Biochemist: The target is a regulatory protein, possibly just one domain of it. The binder is an 85-residue minibinder.

Target sequence: MPSFKIDLSTAVVFVATAPEPKMVNKKTGERAVDRETNASLSTVGLLVSDEGEGNLYQVTVPETGLPEGLTPGMPVRVVGLKARDWENEFNGQKRHGISFRAVALTAGA

Starting binder: SEEEEDAGLSPRRRRFLRKLRRAGKLRKPNLRRRLKAEGFSAAARAEGARLVSRFVYFYGRNGDIDVDIEALLERFNRSIVAALQ

What is the site like?

Structural biologist: Target strands carry Val12, Phe14, Ala16, Leu47 and Ser49, beside loops bearing Gly52 and Pro72. The binder meets them with helices 3 and 4. Every structure and outcome here is computed, from comparisons of predicted interfaces, and none is measured.

Biochemist: The first step swaps Ala83 to Met in helix 4, where the alanine rests on target Val12 and Phe14. What happens?

Structural biologist: It ranks lower. No reliable pose emerges, so the cause is unclear, and alanine stays.

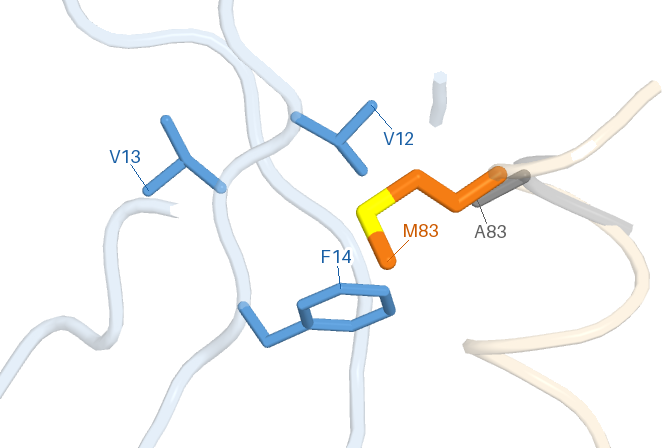
Ala83 to Met overlaid on the earlier pose near target Val12 and Phe14, with the old side chain gray, the new one orange and target residues blue. These views use one predicted model apiece and draw its polar contacts as dashes; a bond that most other predictions lack is treated as absent in the text.

Biochemist: And Phe55 to Arg in helix 3? The ring lies against target Ala16 and Pro72.

Structural biologist: That is a far poorer predicted binder, with no dependable placement. A charge probably suits this nonpolar patch badly.

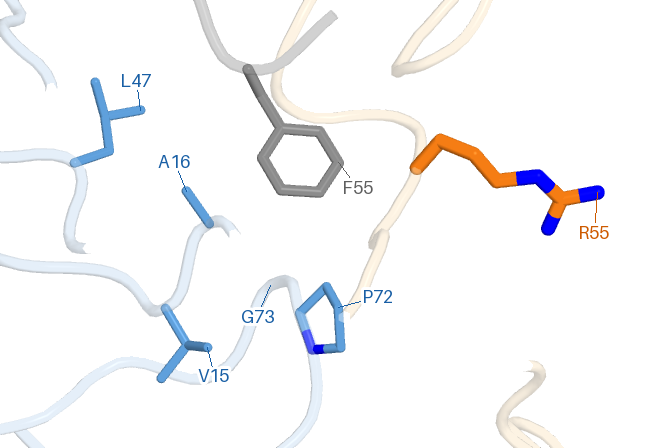
Phe55 to Arg overlaid on the earlier pose near target Ala16 and Pro72.

Biochemist: Arg54, in helix 3, touches target Gly54 and hydrogen-bonds to its backbone. What about Arg54 to Lys?

Structural biologist: It comes out ahead in the prediction and becomes the running best. Lysine contacts target Leu47 as well as Gly54, so its slimmer, flexible chain may fit better while keeping the charge.

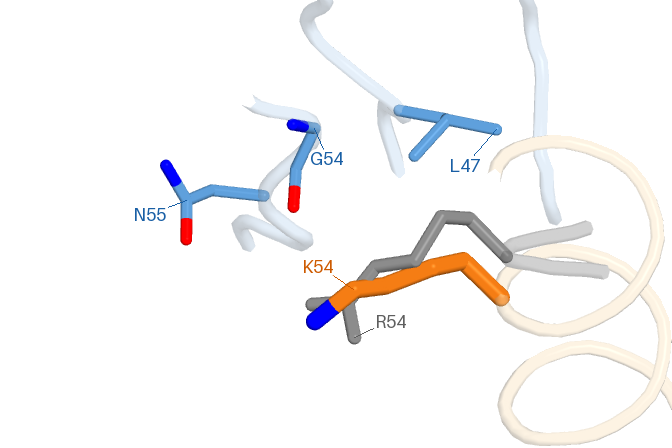
Arg54 to Lys beside target Leu47 and Gly54.

Biochemist: On that design, Glu47 to Asn? This helix 3 glutamate hydrogen-bonds to target Ser49 and touches Gly52.

Structural biologist: It ranks higher and is carried forward. Asparagine keeps both contacts, so they don't explain the gain. Perhaps a neutral side chain is easier to accommodate near target Glu53.

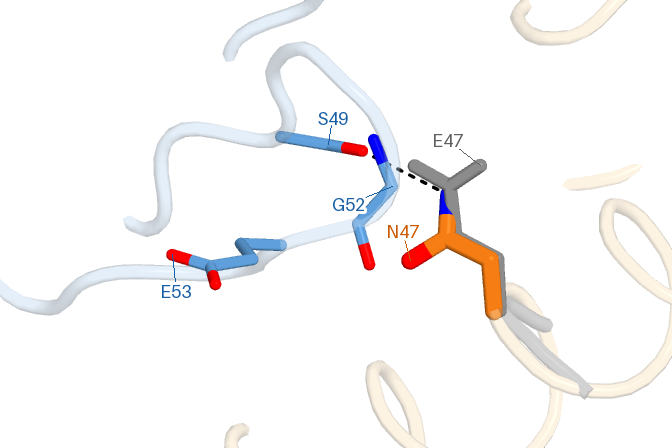
Glu47 to Asn beside target Ser49, Gly52 and Glu53.

Biochemist: With Lys54 and Asn47 in the binder, Ala83 touches just target Phe14. How does Ala83 to Met fare now?

Structural biologist: This time it is a better predicted binder and joins the running best. Methionine reaches target Val12, Phe14, Pro75 and Ala109, plausibly covering nonpolar surface that alanine cannot. The same swap ranked lower before, so its value seems to depend on the surrounding design.

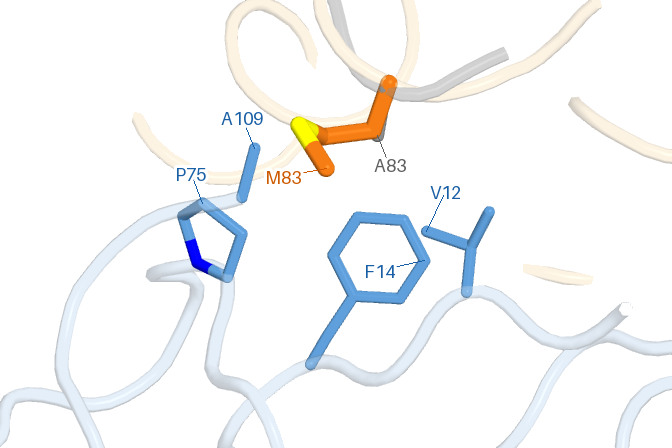
Ala83 to Met among target Val12, Phe14, Pro75 and Ala109.

Biochemist: Next is Leu72 to Trp in helix 4. The leucine sits against target Pro72.

Structural biologist: The variant falls far behind in the prediction and has no trustworthy pose. Tryptophan may be too bulky where several binder residues already surround that proline.

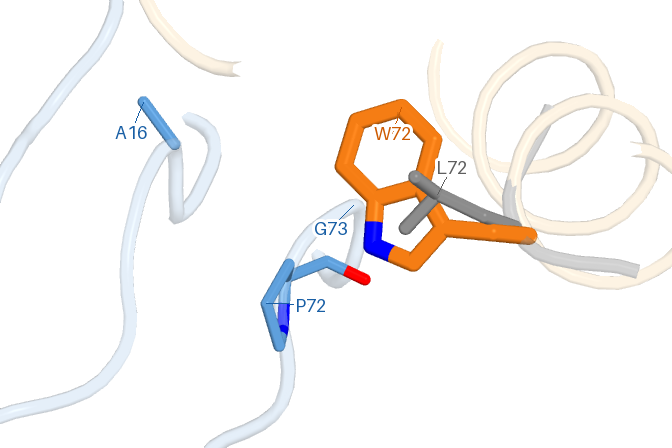
Leu72 to Trp overlaid on the earlier pose near target Pro72.

Biochemist: Ile80, also in helix 4, only grazes target Phe14. What does Ile80 to Val do?

Structural biologist: It ranks lower, even though valine packs against target Phe14. The contacts don't account for that; isoleucine might support the binder's own fold better.

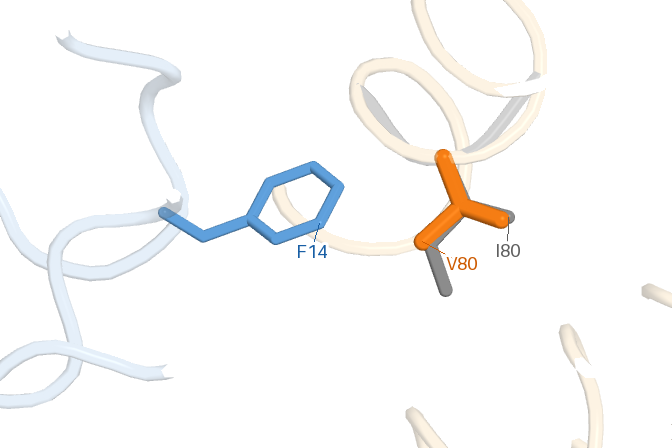
Ile80 to Val beside target Phe14.

Biochemist: How about Tyr59 to His in helix 3, where the tyrosine leans on target Pro72?

Structural biologist: It is a much poorer predicted binder. Histidine keeps that contact and hydrogen-bonds to the backbone of target Ala16, but binder Asn47, Lys54 and Arg75 lose their hydrogen bonds to the target. The new bond seems not to repay those losses.

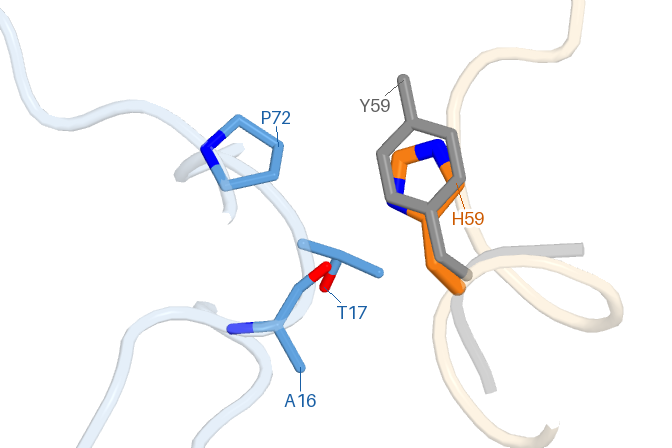
Tyr59 to His beside target Ala16 and Pro72.

Biochemist: Arg50, in helix 3, hydrogen-bonds to the backbone of target Gly52. And with Arg50 to Phe?

Structural biologist: The design ranks far lower, and its placement is uncertain. A phenyl ring cannot donate that bond, which likely matters along this polar edge.

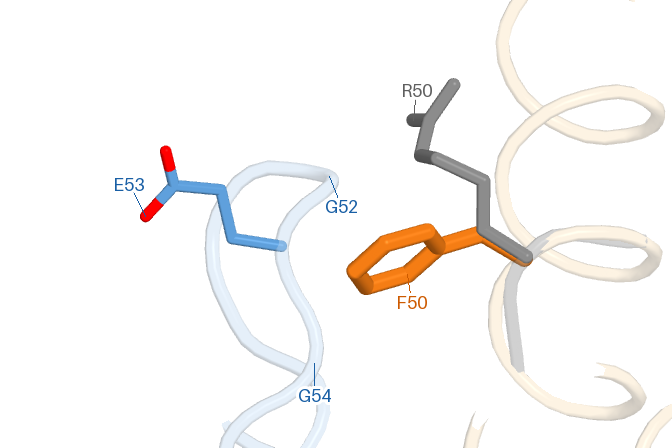
Arg50 to Phe overlaid on the earlier pose near target Gly52 and Glu53.

Biochemist: The next step is Ser79 to Phe in helix 4. Serine touches target Phe14 and hydrogen-bonds to the Gly73 backbone.

Structural biologist: That comes out far behind in the prediction. The ring lies on target Pro72 and Gly73, the hydrogen bond is gone, and the pose shifts. Binder Asn47 and Lys54 find new partners, but the bonds from Asn47 to target Ser49 and from Arg50 to target Gly52 break. The space appears too tight for a ring.

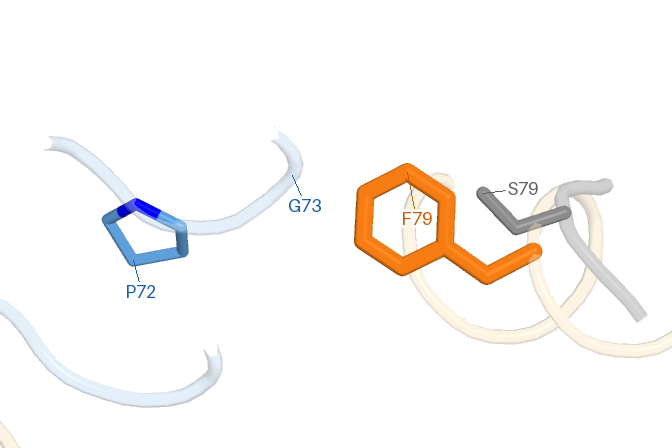
Ser79 to Phe near target Pro72 and Gly73, with the old binder overlaid on the new pose.

Biochemist: What of Arg75 to Lys? This helix 4 arginine hydrogen-bonds to the backbone of target Pro72.

Structural biologist: It ranks much lower. Lysine only brushes target Thr71, Pro72 and Gly73, and binder Met83 loses touch with target Ala109. Charge alone seems insufficient; the bond probably needs arginine's reach and geometry.

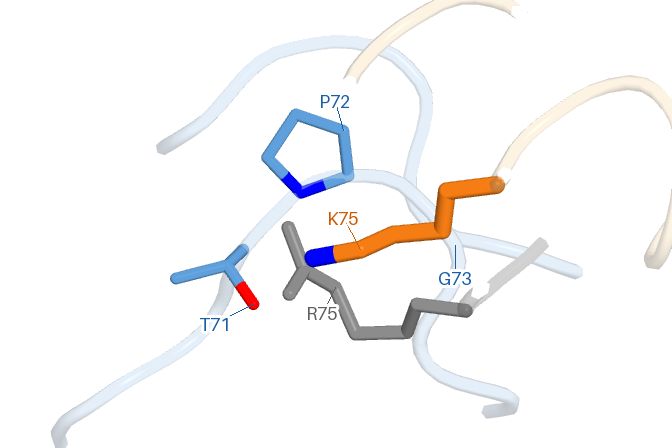
Arg75 to Lys beside target Thr71, Pro72 and Gly73.

Biochemist: Phe76, in helix 4, nestles against target Phe14, Leu47 and Gly73. How does Phe76 to Tyr compare?

Structural biologist: The result is a far poorer predicted binder. Tyrosine hydrogen-bonds to the backbone of target Val15 and Ala16 and contacts Ala16, Leu47 and Pro72, leaving Phe14. The binder moves, gaining some contacts but losing its bonds to target Ser49 and Gly52. Satisfying the hydroxyl may pull the interface out of register.

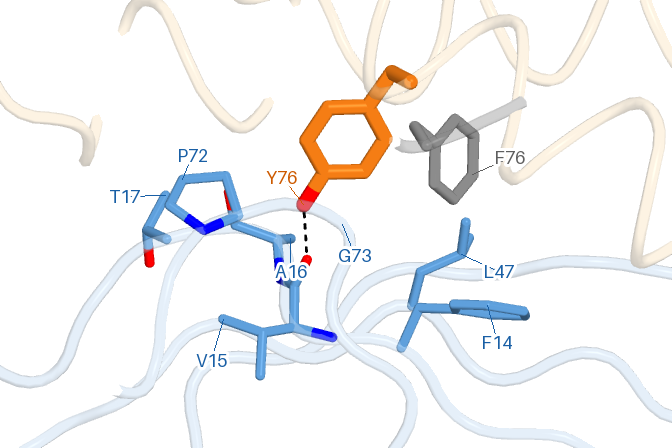
Phe76 to Tyr among target Phe14, Val15, Ala16, Leu47 and Pro72.

Biochemist: And Gly63 to Met, in a binder loop that just skims target Thr17?

Structural biologist: It drops far behind in the prediction, without a reliable pose. So faint a contact explains little, though the loop may need glycine's backbone freedom.

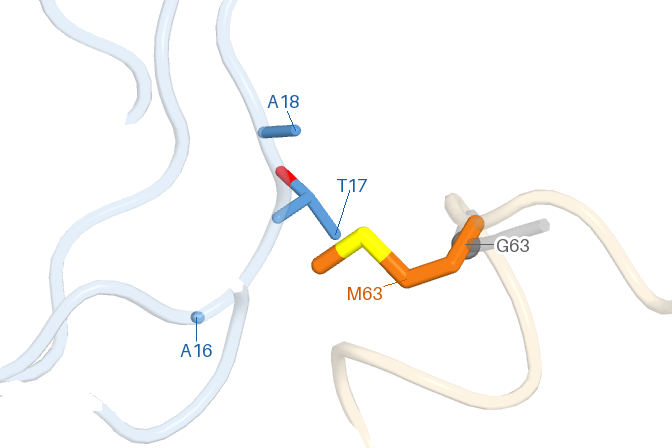
Gly63 to Met overlaid on the earlier pose near target Thr17.

Biochemist: Back at the serine that touches target Phe14 and bonds to Gly73, what does Ser79 to Glu give?

Structural biologist: A far lower ranking. Glutamate touches only target Gly73, without the hydrogen bond, and the binder slides, forming other contacts while losing its bonds to target Ser49 and Gly52. Together with the phenylalanine result, this suggests a need for a small hydrogen-bond donor.

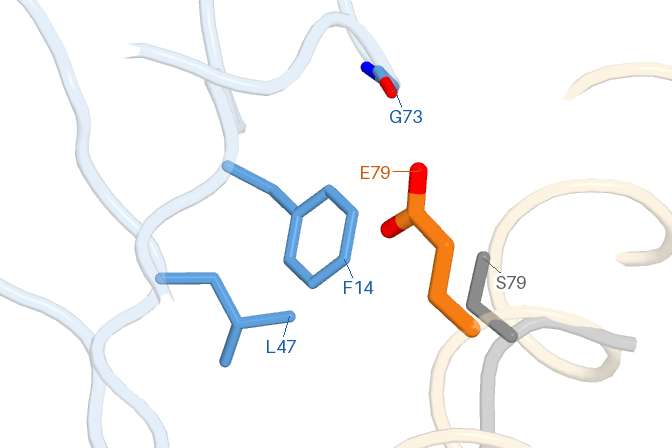
Ser79 to Glu near target Phe14 and Gly73, with the old binder overlaid on the new pose.

Biochemist: In the running best, Lys54 contacts target Leu47 and Gly54 and also hydrogen-bonds to that glycine's backbone. What about Lys54 to Ile?

Structural biologist: It is a much poorer predicted binder, with no convincing pose. Short, branched isoleucine probably lacks what lysine and arginine share, a long chain ending in a hydrogen-bond donor.

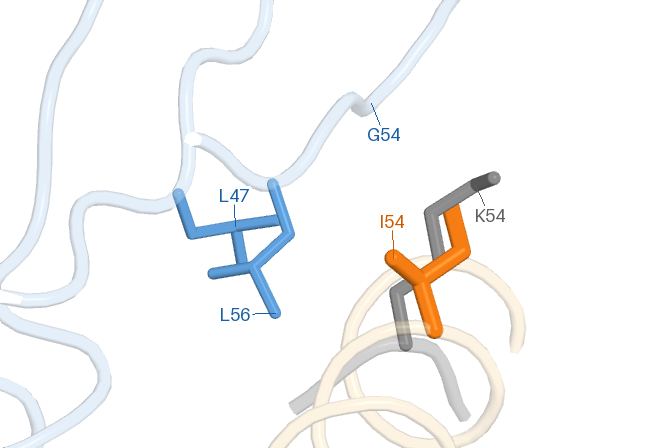
Lys54 to Ile beside target Leu47 and Gly54.

Biochemist: Then Leu84 to Thr, in the binder's tail, where leucine scarcely meets target Ser49?

Structural biologist: That ranks far lower and cannot be placed with confidence. The target contact offers no clear explanation.

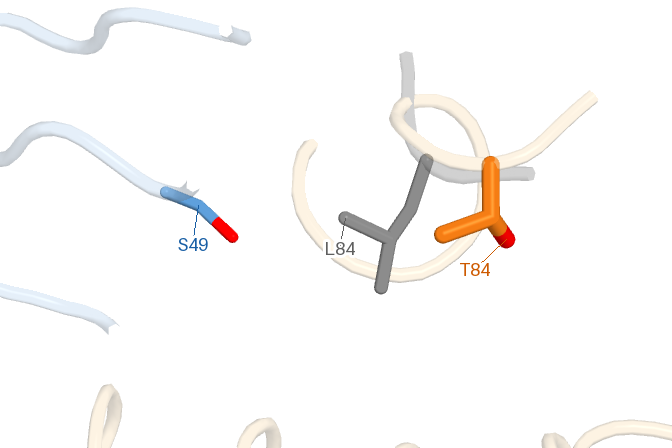
Leu84 to Thr beside target Ser49.

Biochemist: What about Ile80 to Ser, replacing the isoleucine that grazes target Phe14?

Structural biologist: It comes out far behind in the prediction, its pose unresolved. Valine costs less than serine, which suggests that hydrophobic bulk matters here, possibly within the binder itself.

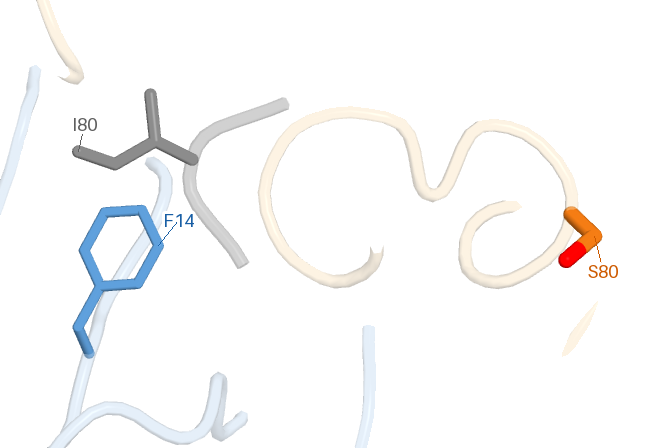
Ile80 to Ser overlaid on the earlier pose near target Phe14.

Biochemist: And Tyr59 to Phe, changing the ring that leans on target Pro72?

Structural biologist: The design ranks much lower and yields no dependable pose. Since histidine also falls short, tyrosine's size and hydroxyl may both count, though its contacts reveal no role for the hydroxyl.

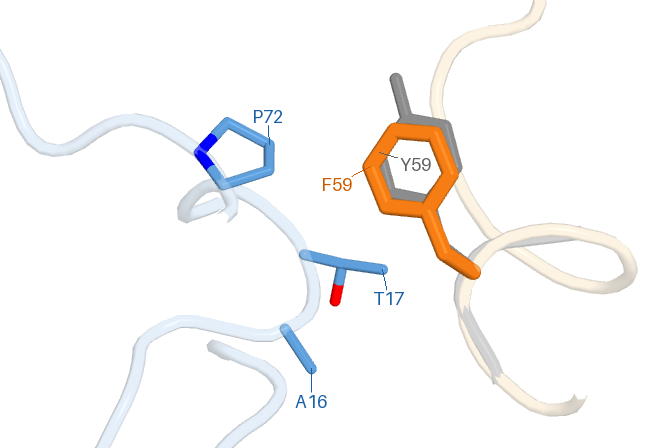
Tyr59 to Phe overlaid on the earlier pose near target Ala16 and Pro72.

Biochemist: Binder Asn47 hydrogen-bonds to target Ser49 and touches Gly52. How does Asn47 to His do?

Structural biologist: It is a far poorer predicted binder. Histidine keeps those contacts, adds a bond to the target Gly52 backbone and touches Glu53, but binder Arg75 loses its bond to target Pro72. The bulkier ring may gain locally at the expense of the opposite edge.

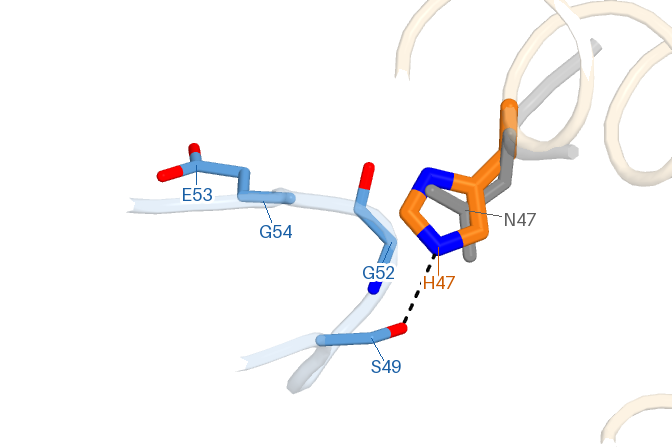
Asn47 to His beside target Ser49, Gly52 and Glu53.

Biochemist: Which design is best overall?

Structural biologist: The one carrying Arg54 to Lys, Glu47 to Asn and Ala83 to Met. It ranks far higher than the start, and its interface is predicted with confidence.

Final binder: SEEEEDAGLSPRRRRFLRKLRRAGKLRKPNLRRRLKAEGFSAAARANGARLVSKFVYFYGRNGDIDVDIEALLERFNRSIVAMLQ

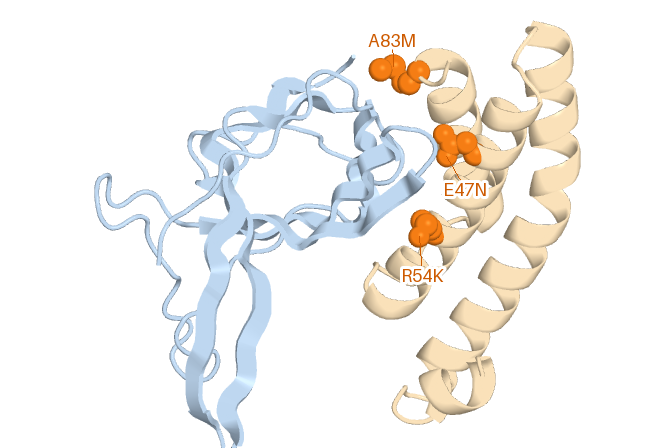
The whole final complex, with the target pale blue, the binder pale orange and side chains that differ from the start as orange spheres.

Biochemist: So what does this target want from a binder?

Structural biologist: The predictions favor a nonpolar center edged by backbone hydrogen bonds. Binder Phe55 and Phe76 cover target Phe14, Ala16, Leu47 and Pro72, with Tyr59 and Leu72 also against the proline. Binder Phe58, never varied, spans the strands around target Ala16 and Leu56. Flexible, hydrophobic Met83 extends the coverage to target Pro75 and Ala109, but is favored only after the helix 3 swaps.

At one edge, the predictions favor compact, neutral Asn47 for target Ser49, and long donors, Arg50 and Lys54, for the target Gly52 and Gly54 backbones. At the other, they favor Arg75 and small Ser79 for the target Pro72 and Gly73 backbones.

They disfavor charge at binder position 55, a hydroxyl at 76, extra bulk at 72 or 79, and replacing Tyr59, Gly63, Ile80 or Leu84 with the residues tried. They also weigh against a new hydrogen bond that comes at the cost of those holding the edges.